# Designing an antibody Fv against ZapA

The target is the cell division protein ZapA from Ferrimonas. The binding site spans a helical face, nearby strand residues and adjoining loops.

ZapA sequence: MSPNTIEITLLERVYTVACPPGEEATLQQVAHQLNKRFLELKQRNALLSIDQLAVMASLNLTHELMSLEARTAREAQERTKKIQALENAIEQALCKRELKQPKWVESGSESQ

Starting Fv: VH: QVQLQQSDAELVKPGASVKISCKASGYTFNDFNLHWVKQKPEQGLEWIGYIDAEDGSTKYNEKFKGKATLTADKSSSTAYMQLNSLTSEDSAVYFCKMGVLDYWGQGTTLTVSS VL: DIVMTQSQKFMSTSLGNRVSVTCKASQNVYYYLAWFQQKPGQSPKTLIYSLDTRASGVPDRFTGSGSGTDFTLTINNVQSEDLAEYFCQQDKSTPLTFGGGTKLEIK

Structure prediction before any mutation:
């Protein structure tokens, strides 16, 4: 038996949703944020139906998610570029050092 | 512009019934519950109940079951509250209110004469 | 029934001050809390719903906060037009219930 559910209210509609034990406060916070989006949309246009509010909120959330994913990907690419640049600099230093060692003794100086 | 326009003040005799109206405009009437609230100066605000304008279903505060009957007419965007078997305890201002929007009706004063 | 308690029935303040109206629920109402303002001779007006969402046209000097059972309406920079009674209400479960109200006087 799995009575792990909680009731949330969005624009006076009560929904029974699955809720893992210990996640009740988190789920209520998520519901609170979603309801806030509904209320803000409704205040801007009182003629919006509940169905239209759900679609508009979903589109806004999807757009925000896609924007976040794009920003995260760009940040990951920038970190990768920095790591590669560091690896290349290290390889250049190592290669330069190997060429000087086999040929002749040049004052023992090592570039760093 | 969202508006809730209530019917005029009533002066009635004990034992009578009264029907208060609340006409809505400026929003999608069927999407939201319409609530009714009683206010007496010394007792504050009491929630009476609501009606779902879409299907006519109601929810009542137990205190007002048998006292209040809520109905709605979708074609006129008007909700009604009937109060029965009136006594002096029913003398109050009655408000209608949309459940999710910021609007209250102007109030309807009911005076039950002795 | 969820009992909503506003322990301060009267508050007095001066223009420009900050005032806090408190409200306590007898059980957890999560974020299902609203605040109303009622000026003398007028119907109530919604200030805050869903804990902290200001209604349209409400100045940002009004803020709602709290969680669970303890809630606060904060009025910053109190103005003369803030002379009113303030009520909290829970809408977590029926019957919906109101606090007893707090009357704010402006000196």
């Amino acid at each position: 038996m799995s009575p792990n559910t909680i009731e949330i209210t969005l624009l006076e509609r009560v929904y029974t949703v699955a809720c893992p034990p210990g996640e009740e406060a988190t789920l209520q916070q998520v519901a609170h944020q979603l309801n806030k989006r509904f209320l803000e949309l409704k205040q801007r246009n009182a003629l919006l139906s509940i169905d239209q509010l759900a679609v508009m909120a979903s589109l806004n959330l999807t757009h925000e998610l896609m924007s976040l994913e794009a920003r995260t990907a760009r940040e990951a690419q920038e970190r990768t570029k920095k790591i590669q640049a560091l690896e290349n600099a290290i390889e250049q230093a190592l290669c330069k050092r190997e060429l000087k060692q086999p040929k002749w003794v040049e004052s023992g100086s090592e570039s760093q | 512009q969202v508006q809730l326009q209530q019917s005029d003040a009533e002066l009635v005799k004990p034992g009578a019934s009264v029907k208060i109206s609340c006409k809505a405009s400026g929003y999608t009437f069927n999407d939201f519950n319409l609530h009714w609230v009683k206010q007496k100066p010394e007792q504050g605000l009491e929630w009476i109940g609501y009606i779902d304008a879409e299907d006519g279903s109601t929810k009542y505060n137990e205190k007002f079951k048998g006292k209040a009957t809520l109905t709605a007419d979708k074609s006129s965007s008007t909700a009604y509250m009937q109060l029965n078997s009136l006594t002096s305890e029913d003398s109050a201002v009655y408000f209608c209110k949309m459940g999710v929007l910021d609007y209250w009706g102007q109030g309807t004063t009911l005076t039950v004469s002795s | 029934d969820i009992v909503m308690t506003q322990s301060q029935k009267f508050m007095s303040t001066s223009l420009g001050n900050r005032v806090s109206v408190t409200c306590k629920a007898s059980q957890n109402v999560y974020y299902y809390l609203a605040w109303f303002q009622q000026k003398p001779g007028q119907s109530p007006k919604t200030l805050i719903y869903s804990l902290d969402t200001r209604a349209s046209g409400v100045p940002d000097r009004f803020t709602g906060s709290g969680s669970g059972t303890d809630f606060t309406l904060t009025i910053n920079n109190v103005q003369s037009e803030d002379l009113a009674e303030y009520f909290c209400q829970q809408d977590k479960s029926t019957p919906l219930t109101f606090g007893g109200g707090t009357k704010l006087e402006i000196k």

All structures here are models, and whether a mutation helps or harms binding comes from computation, without experimental confirmation. Antibody residues are marked VH or VL and numbered sequentially along each chain; unmarked residues are ZapA's. Each mutant is built on, and compared with, the best design so far.

1. What do VH Asn33→Asp and VL Tyr32→Glu do together? The mutant is expected to be a much weaker binder and is dropped. VH Asn33, in CDR-H1, made a backbone hydrogen bond to Glu12, while VL Tyr32, in CDR-L1, hydrogen-bonded to Gln28 and the Thr9 backbone. The mutant cannot be placed reliably on ZapA. Repulsion from Glu12 or loss of the ring could be responsible.

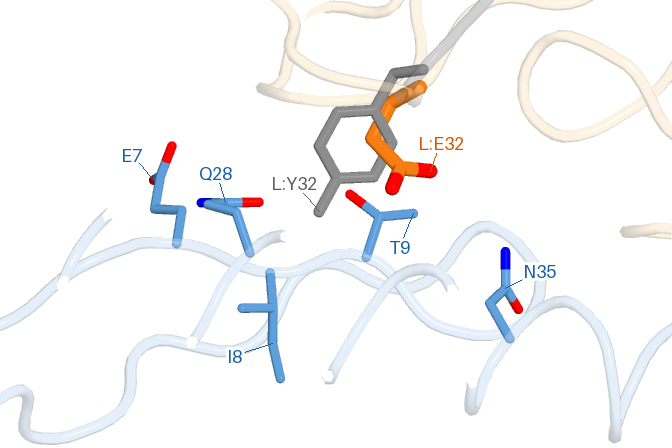
VL Tyr32→Glu near Glu7, Thr9 and Gln28, with the old side chain gray, the new one orange and ZapA residues blue. In every panel, a dashed line is a polar contact in that particular model; the text goes by what most predictions agree on, which may be fewer bonds.

2. How does CDR-H1 take VH Thr28→Tyr with VH Asn33→Arg? It is expected to bind about as well, so neither is kept. Position 28 trades a hydrogen bond to the Leu47 backbone for a backbone bond with Ala46 and packing on Ser49. The arginine adds a bond to the Glu12 backbone but lies near Arg13, whose like charge may offset the gain.

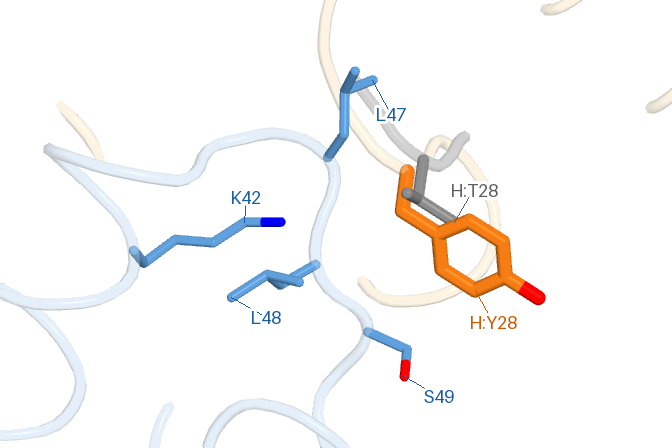
VH Thr28→Tyr beside Lys42, Leu47 and Ser49.

3. Does VH Leu101→Asp suit CDR-H3? Predicted binding is essentially unchanged, and the leucine stays. It packed against Lys42, whereas the aspartate only grazes Lys42 and Gln43. Despite the opposite charges, no salt bridge forms.

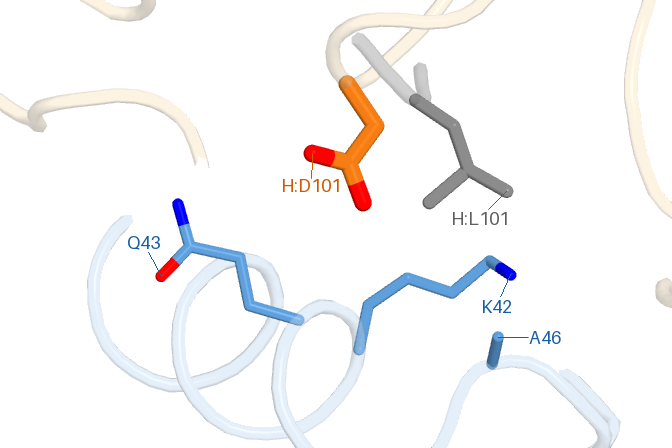
VH Leu101→Asp near Lys42, Gln43 and Ala46.

4. What follows from the framework mutation VL Tyr49→Ser? This mutant is expected to be a stronger binder and becomes the best design so far. The tyrosine packed on Leu39 and Gln43 and hydrogen-bonded to the latter; serine hardly reaches Leu39. However, VH Thr28 gains contacts with Lys42 and Leu47, and VH Phe32 with Leu11. Removing the ring may let VH settle more favorably.

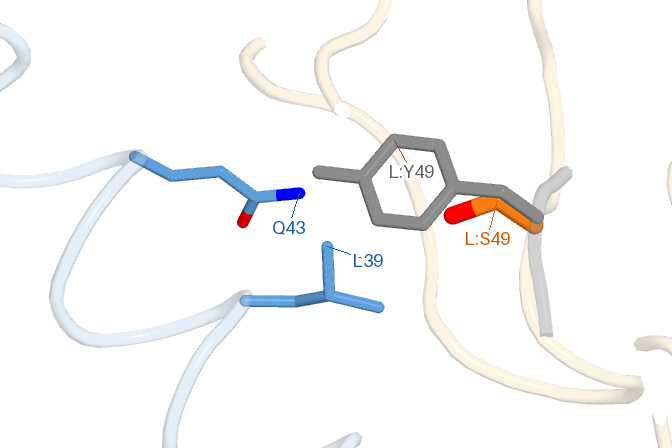
VL Tyr49→Ser opposite Leu39 and Gln43.

5. What about VH Gly99→Tyr and VH Leu101→Ile, both in CDR-H3? A weaker binder is expected, and both are discarded. Like the glycine, the tyrosine only brushes Glu12. Isoleucine keeps Lys42 but loses Gln43, and CDR-H1 loses packing on Ala46 and Leu11. Added bulk or branching may shift the loops.

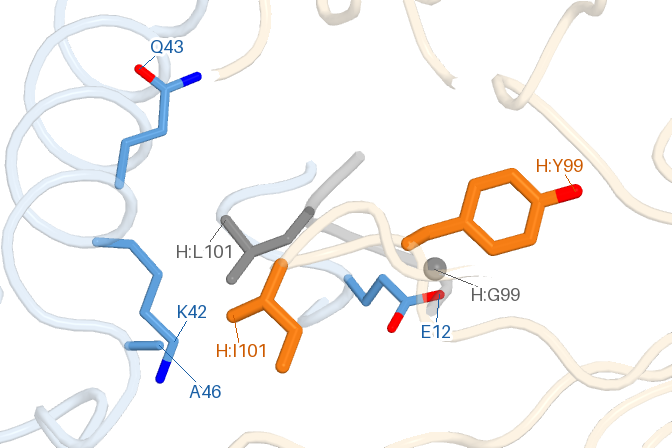
VH Leu101→Ile and VH Gly99→Tyr with Glu12, Lys42 and Gln43.

6. How does VL Ser49→Trp fare? It is expected to be a weaker binder, so serine remains. Tryptophan packs on Leu39 and Gln43, much as the original tyrosine did, but VH Thr28 loses Lys42 and Leu47, and VL Leu51 loses His32. A ring in this orientation seems to cost contacts elsewhere.

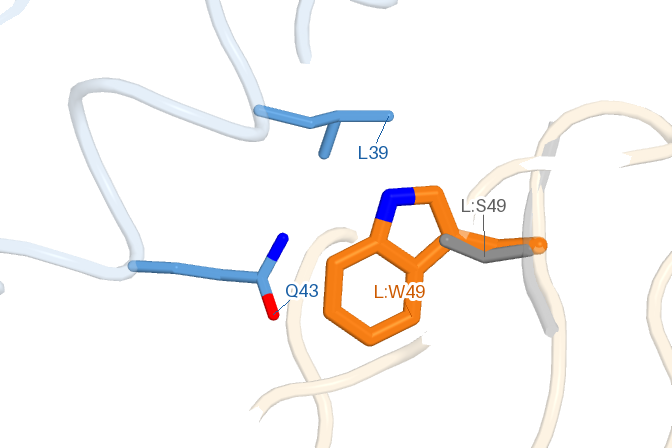
VL Ser49→Trp facing Leu39 and Gln43.

7. What is the effect of VH Phe32→Ile? Binding is expected to stay about level, and the mutation is not adopted. This CDR-H1 phenylalanine lay against Leu11, Lys42 and Ile50, while isoleucine scarcely meets Lys42. Neighboring residues lose contacts too, so the contacts do not explain the tolerance.

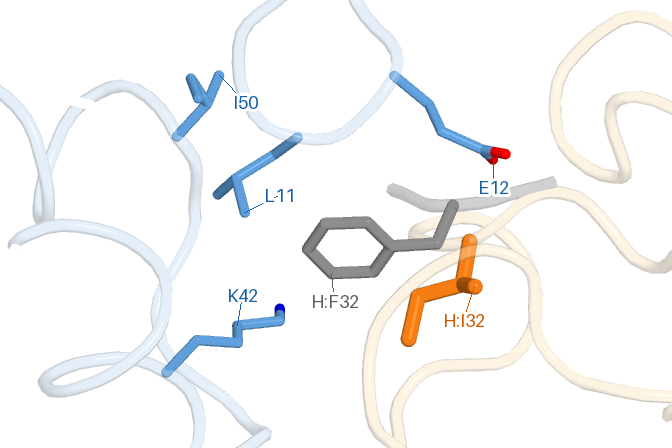
VH Phe32→Ile among Leu11, Lys42 and Ile50.

8. What happens with VH Val100→Gln and VL Tyr32→Ile? The pair is expected to make little difference to binding and is set aside. In CDR-H3, glutamine preserves valine's packing on Leu11 and Glu12 and adds hydrogen bonds to both. The isoleucine gives up tyrosine's bonds to Thr9 and Gln28. A gain and a loss may be cancelling.

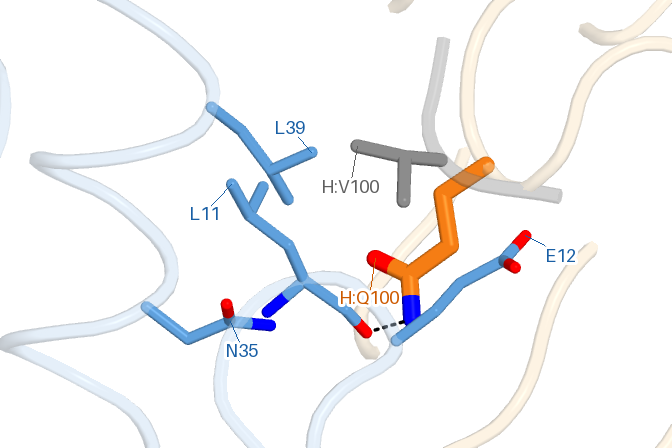
VH Val100→Gln beside Leu11 and Glu12.

9. How do VL Tyr32→Asn and VL Asp52→Asn combine? They are expected to give a far weaker binder, and neither is retained. The tyrosine held Thr9 and Gln28, while the CDR-L2 aspartate hydrogen-bonded to His32 and formed a salt bridge with Lys36. No trustworthy binding arrangement emerges, perhaps because both attachments are disturbed at once.

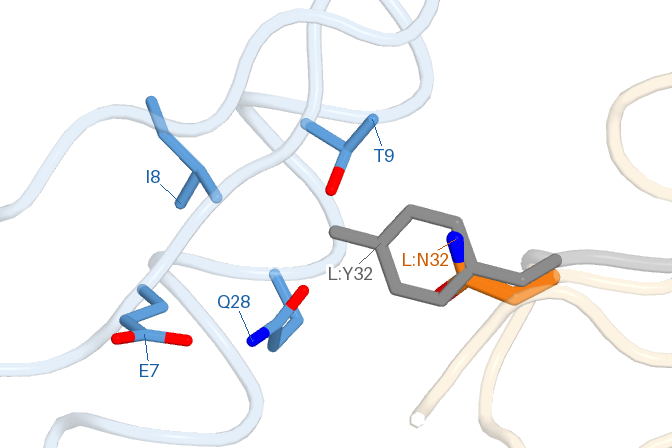
VL Tyr32→Asn near Ile8, Thr9 and Gln28.

10. What comes of VL Tyr30→Trp with VL Ala55→Leu? A stronger binder is expected, and both carry forward into the best design so far. In CDR-L1, tyrosine packed only on Gln28; the broader tryptophan also covers Glu24 and Ala25. In CDR-L2, leucine packs on Gln43, which alanine hardly reached, and VL Ser56 regains a backbone bond to it. Either larger side chain could help by covering more of the helix.

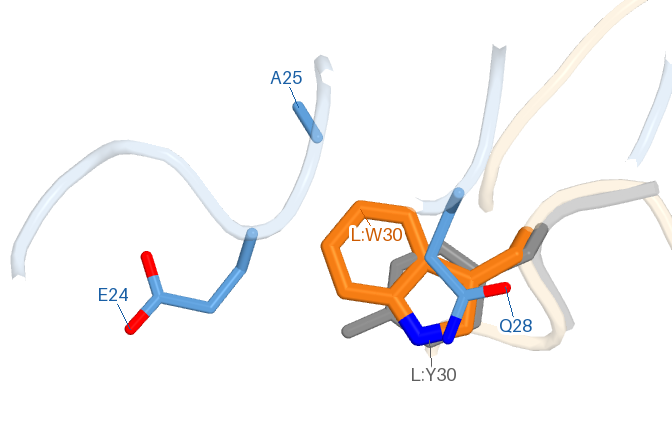
VL Tyr30→Trp against Glu24, Ala25 and Gln28.

11. How does ZapA receive VH His35→Lys and VH Leu101→Trp? The mutant is expected to be a weaker binder and goes no further. Lysine replaces the CDR-H1 histidine's hydrogen bond to Glu12 with a salt bridge, and tryptophan extends the packing from Lys42 to Leu11, Leu39 and Gln43. Yet VH Asn33 loses Glu12, and VL Asp91 comes close to that like charge. The rearrangement may outweigh the new contacts.

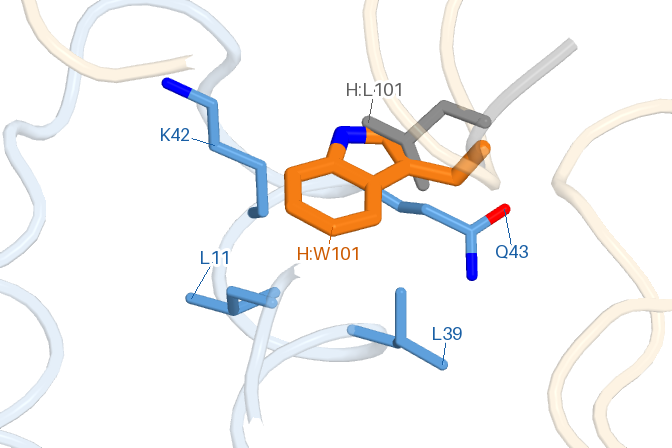
VH Leu101→Trp among Leu11, Leu39, Lys42 and Gln43.

12. What do VL Tyr32→Asp and VL Ser50→Val bring? Expected binding is weaker, so both are left behind. Aspartate makes no lasting contact where tyrosine held Thr9 and Gln28. In CDR-L2, valine packs on His32 and Asn35 in place of serine's hydrogen bonds, and VL Trp30 slips off Glu24. Lost polar bonds at either position are a plausible cause.

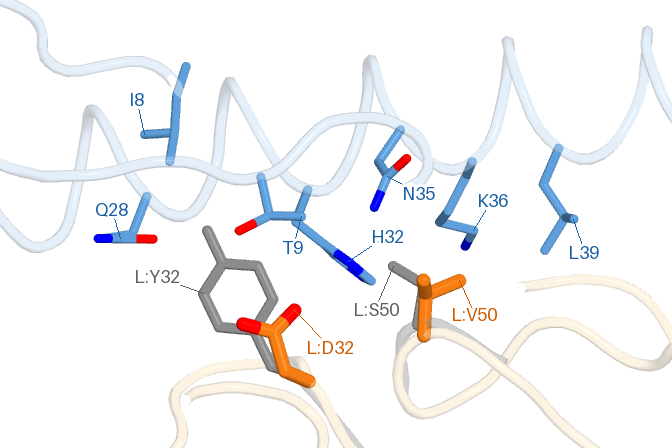
VL Ser50→Val and VL Tyr32→Asp with Thr9, Gln28, His32 and Asn35.

13. What results from VH Phe32→Gln plus VL Ser49→Trp? This combination is expected to be a stronger binder and takes over as the best design so far. Glutamine keeps Lys42 but releases Leu11 and Glu12. Tryptophan now packs on Leu11, Asn35 and Leu39, away from Gln43. VH Leu101 gains Leu39 and VH Tyr103 gains Ala46, although the Lys36 salt bridge goes. The same tryptophan was unfavorable in mutant 6, so context appears to matter: removing the phenylalanine may free Leu11 for it, or the mutations from mutant 10 may contribute.

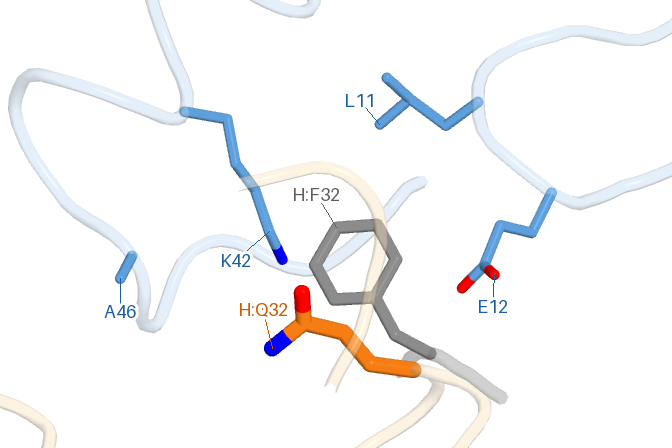
VH Phe32→Gln near Leu11, Glu12 and Lys42.

14. Do VH Thr28→Ile and VH Leu34→Ile alter binding? No real change is expected, and they are not kept. Position 28 goes from skimming Leu47 to packing on it, and VL Asp52 recovers its salt bridge with Lys36, apparently to little effect. Neither residue at position 34 holds a contact with ZapA.

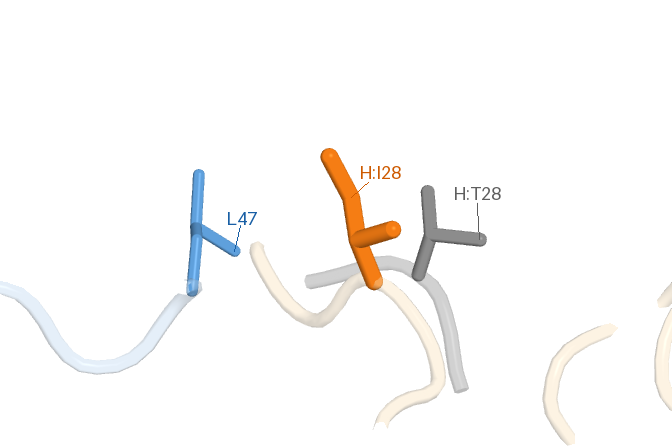
VH Thr28→Ile beside Leu47.

15. What about VH Thr28→Ala with VH Tyr103→Leu? The mutant is expected to be a comparable binder, leaving the best design so far in place. The faint contact with Leu47 disappears, as does the CDR-H3 tyrosine's packing on Ala46, while the Lys36 salt bridge returns. These contacts with ZapA's loop seem dispensable.

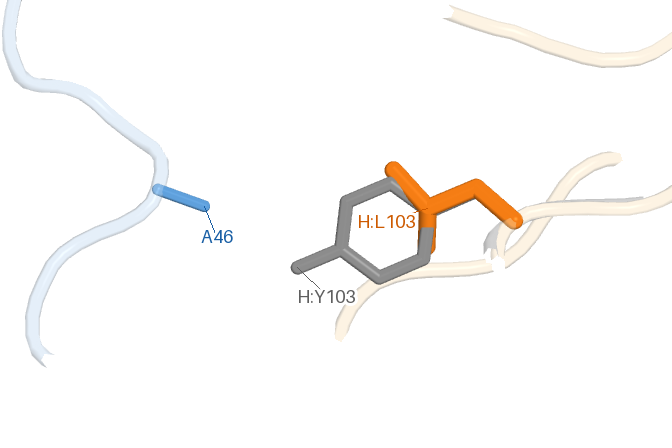
VH Tyr103→Leu near Ala46.

16. How do VH Asn30→Thr and VH Val100→Gly fare? They are expected to make a much weaker binder and are rejected. The CDR-H1 asparagine only brushed Lys42 and the Ala46–Leu48 loop, and threonine makes no stable contact. Glycine forfeits valine's packing on Leu11 and Glu12, and VH Gln32 loses Lys42. An unfilled space and a looser CDR-H3 are plausible causes, though the two mutations were not separated.

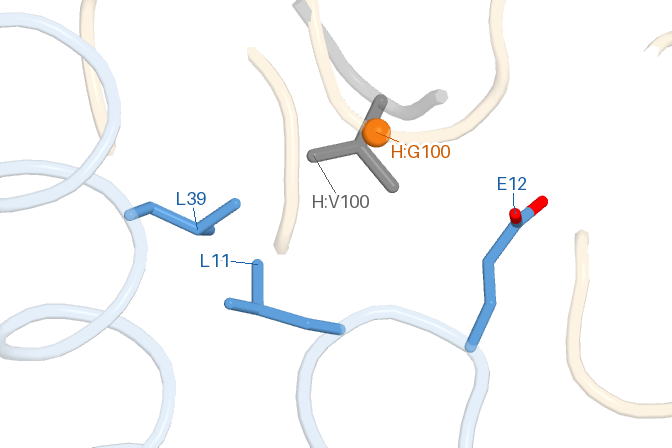
VH Val100→Gly near Leu11, Glu12 and Leu39.

The best design overall is mutant 13, which differs from the start by VH Phe32→Gln, VL Tyr30→Trp, VL Tyr49→Trp and VL Ala55→Leu. It is expected to be a much stronger binder than the starting Fv, with moderate confidence in the modelled interface.

Its sequence: VH: QVQLQQSDAELVKPGASVKISCKASGYTFNDQNLHWVKQKPEQGLEWIGYIDAEDGSTKYNEKFKGKATLTADKSSSTAYMQLNSLTSEDSAVYFCKMGVLDYWGQGTTLTVSS VL: DIVMTQSQKFMSTSLGNRVSVTCKASQNVWYYLAWFQQKPGQSPKTLIWSLDTRLSGVPDRFTGSGSGTDFTLTINNVQSEDLAEYFCQQDKSTPLTFGGGTKLEIK

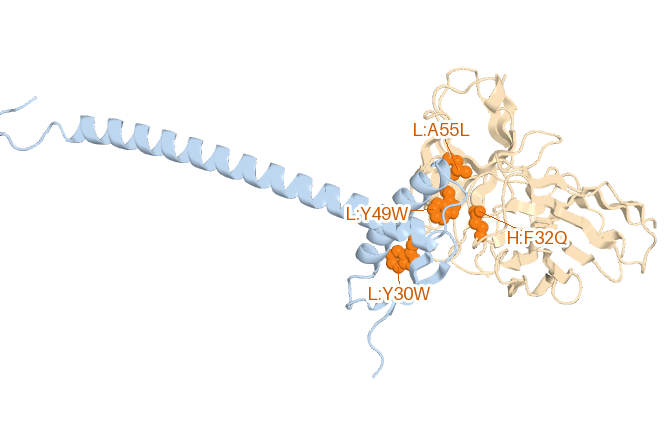
The whole final complex, with ZapA pale blue, the Fv pale orange and side chains that differ from the start as orange spheres.

What does ZapA want from a binder? The predictions favor nonpolar cover over Leu11 and Leu39, bordered by hydrogen bonds, although most evidence comes from paired mutations. VH 100 needs a side chain that packs on Leu11 and Glu12, such as valine or glutamine, with VH Asn33 and VH His35 bonding to Glu12. VL Trp49 suits this patch when it reaches Leu11, as it does alongside VH Gln32; otherwise serine does better. Along the helix, the predictions favor a broad ring at VL 30, leucine at VL 55 and hydrogen-bonding groups at VL 50 and VL 52, facing His32. Tyrosine at VL 32 bridges Thr9 and Gln28.

They argue against acidic or small polar residues at VL 32, glycine at VH 100, and added bulk in CDR-H3 that displaces neighboring contacts. Extra contacts from VH 28 to ZapA's loop bring no predicted gain.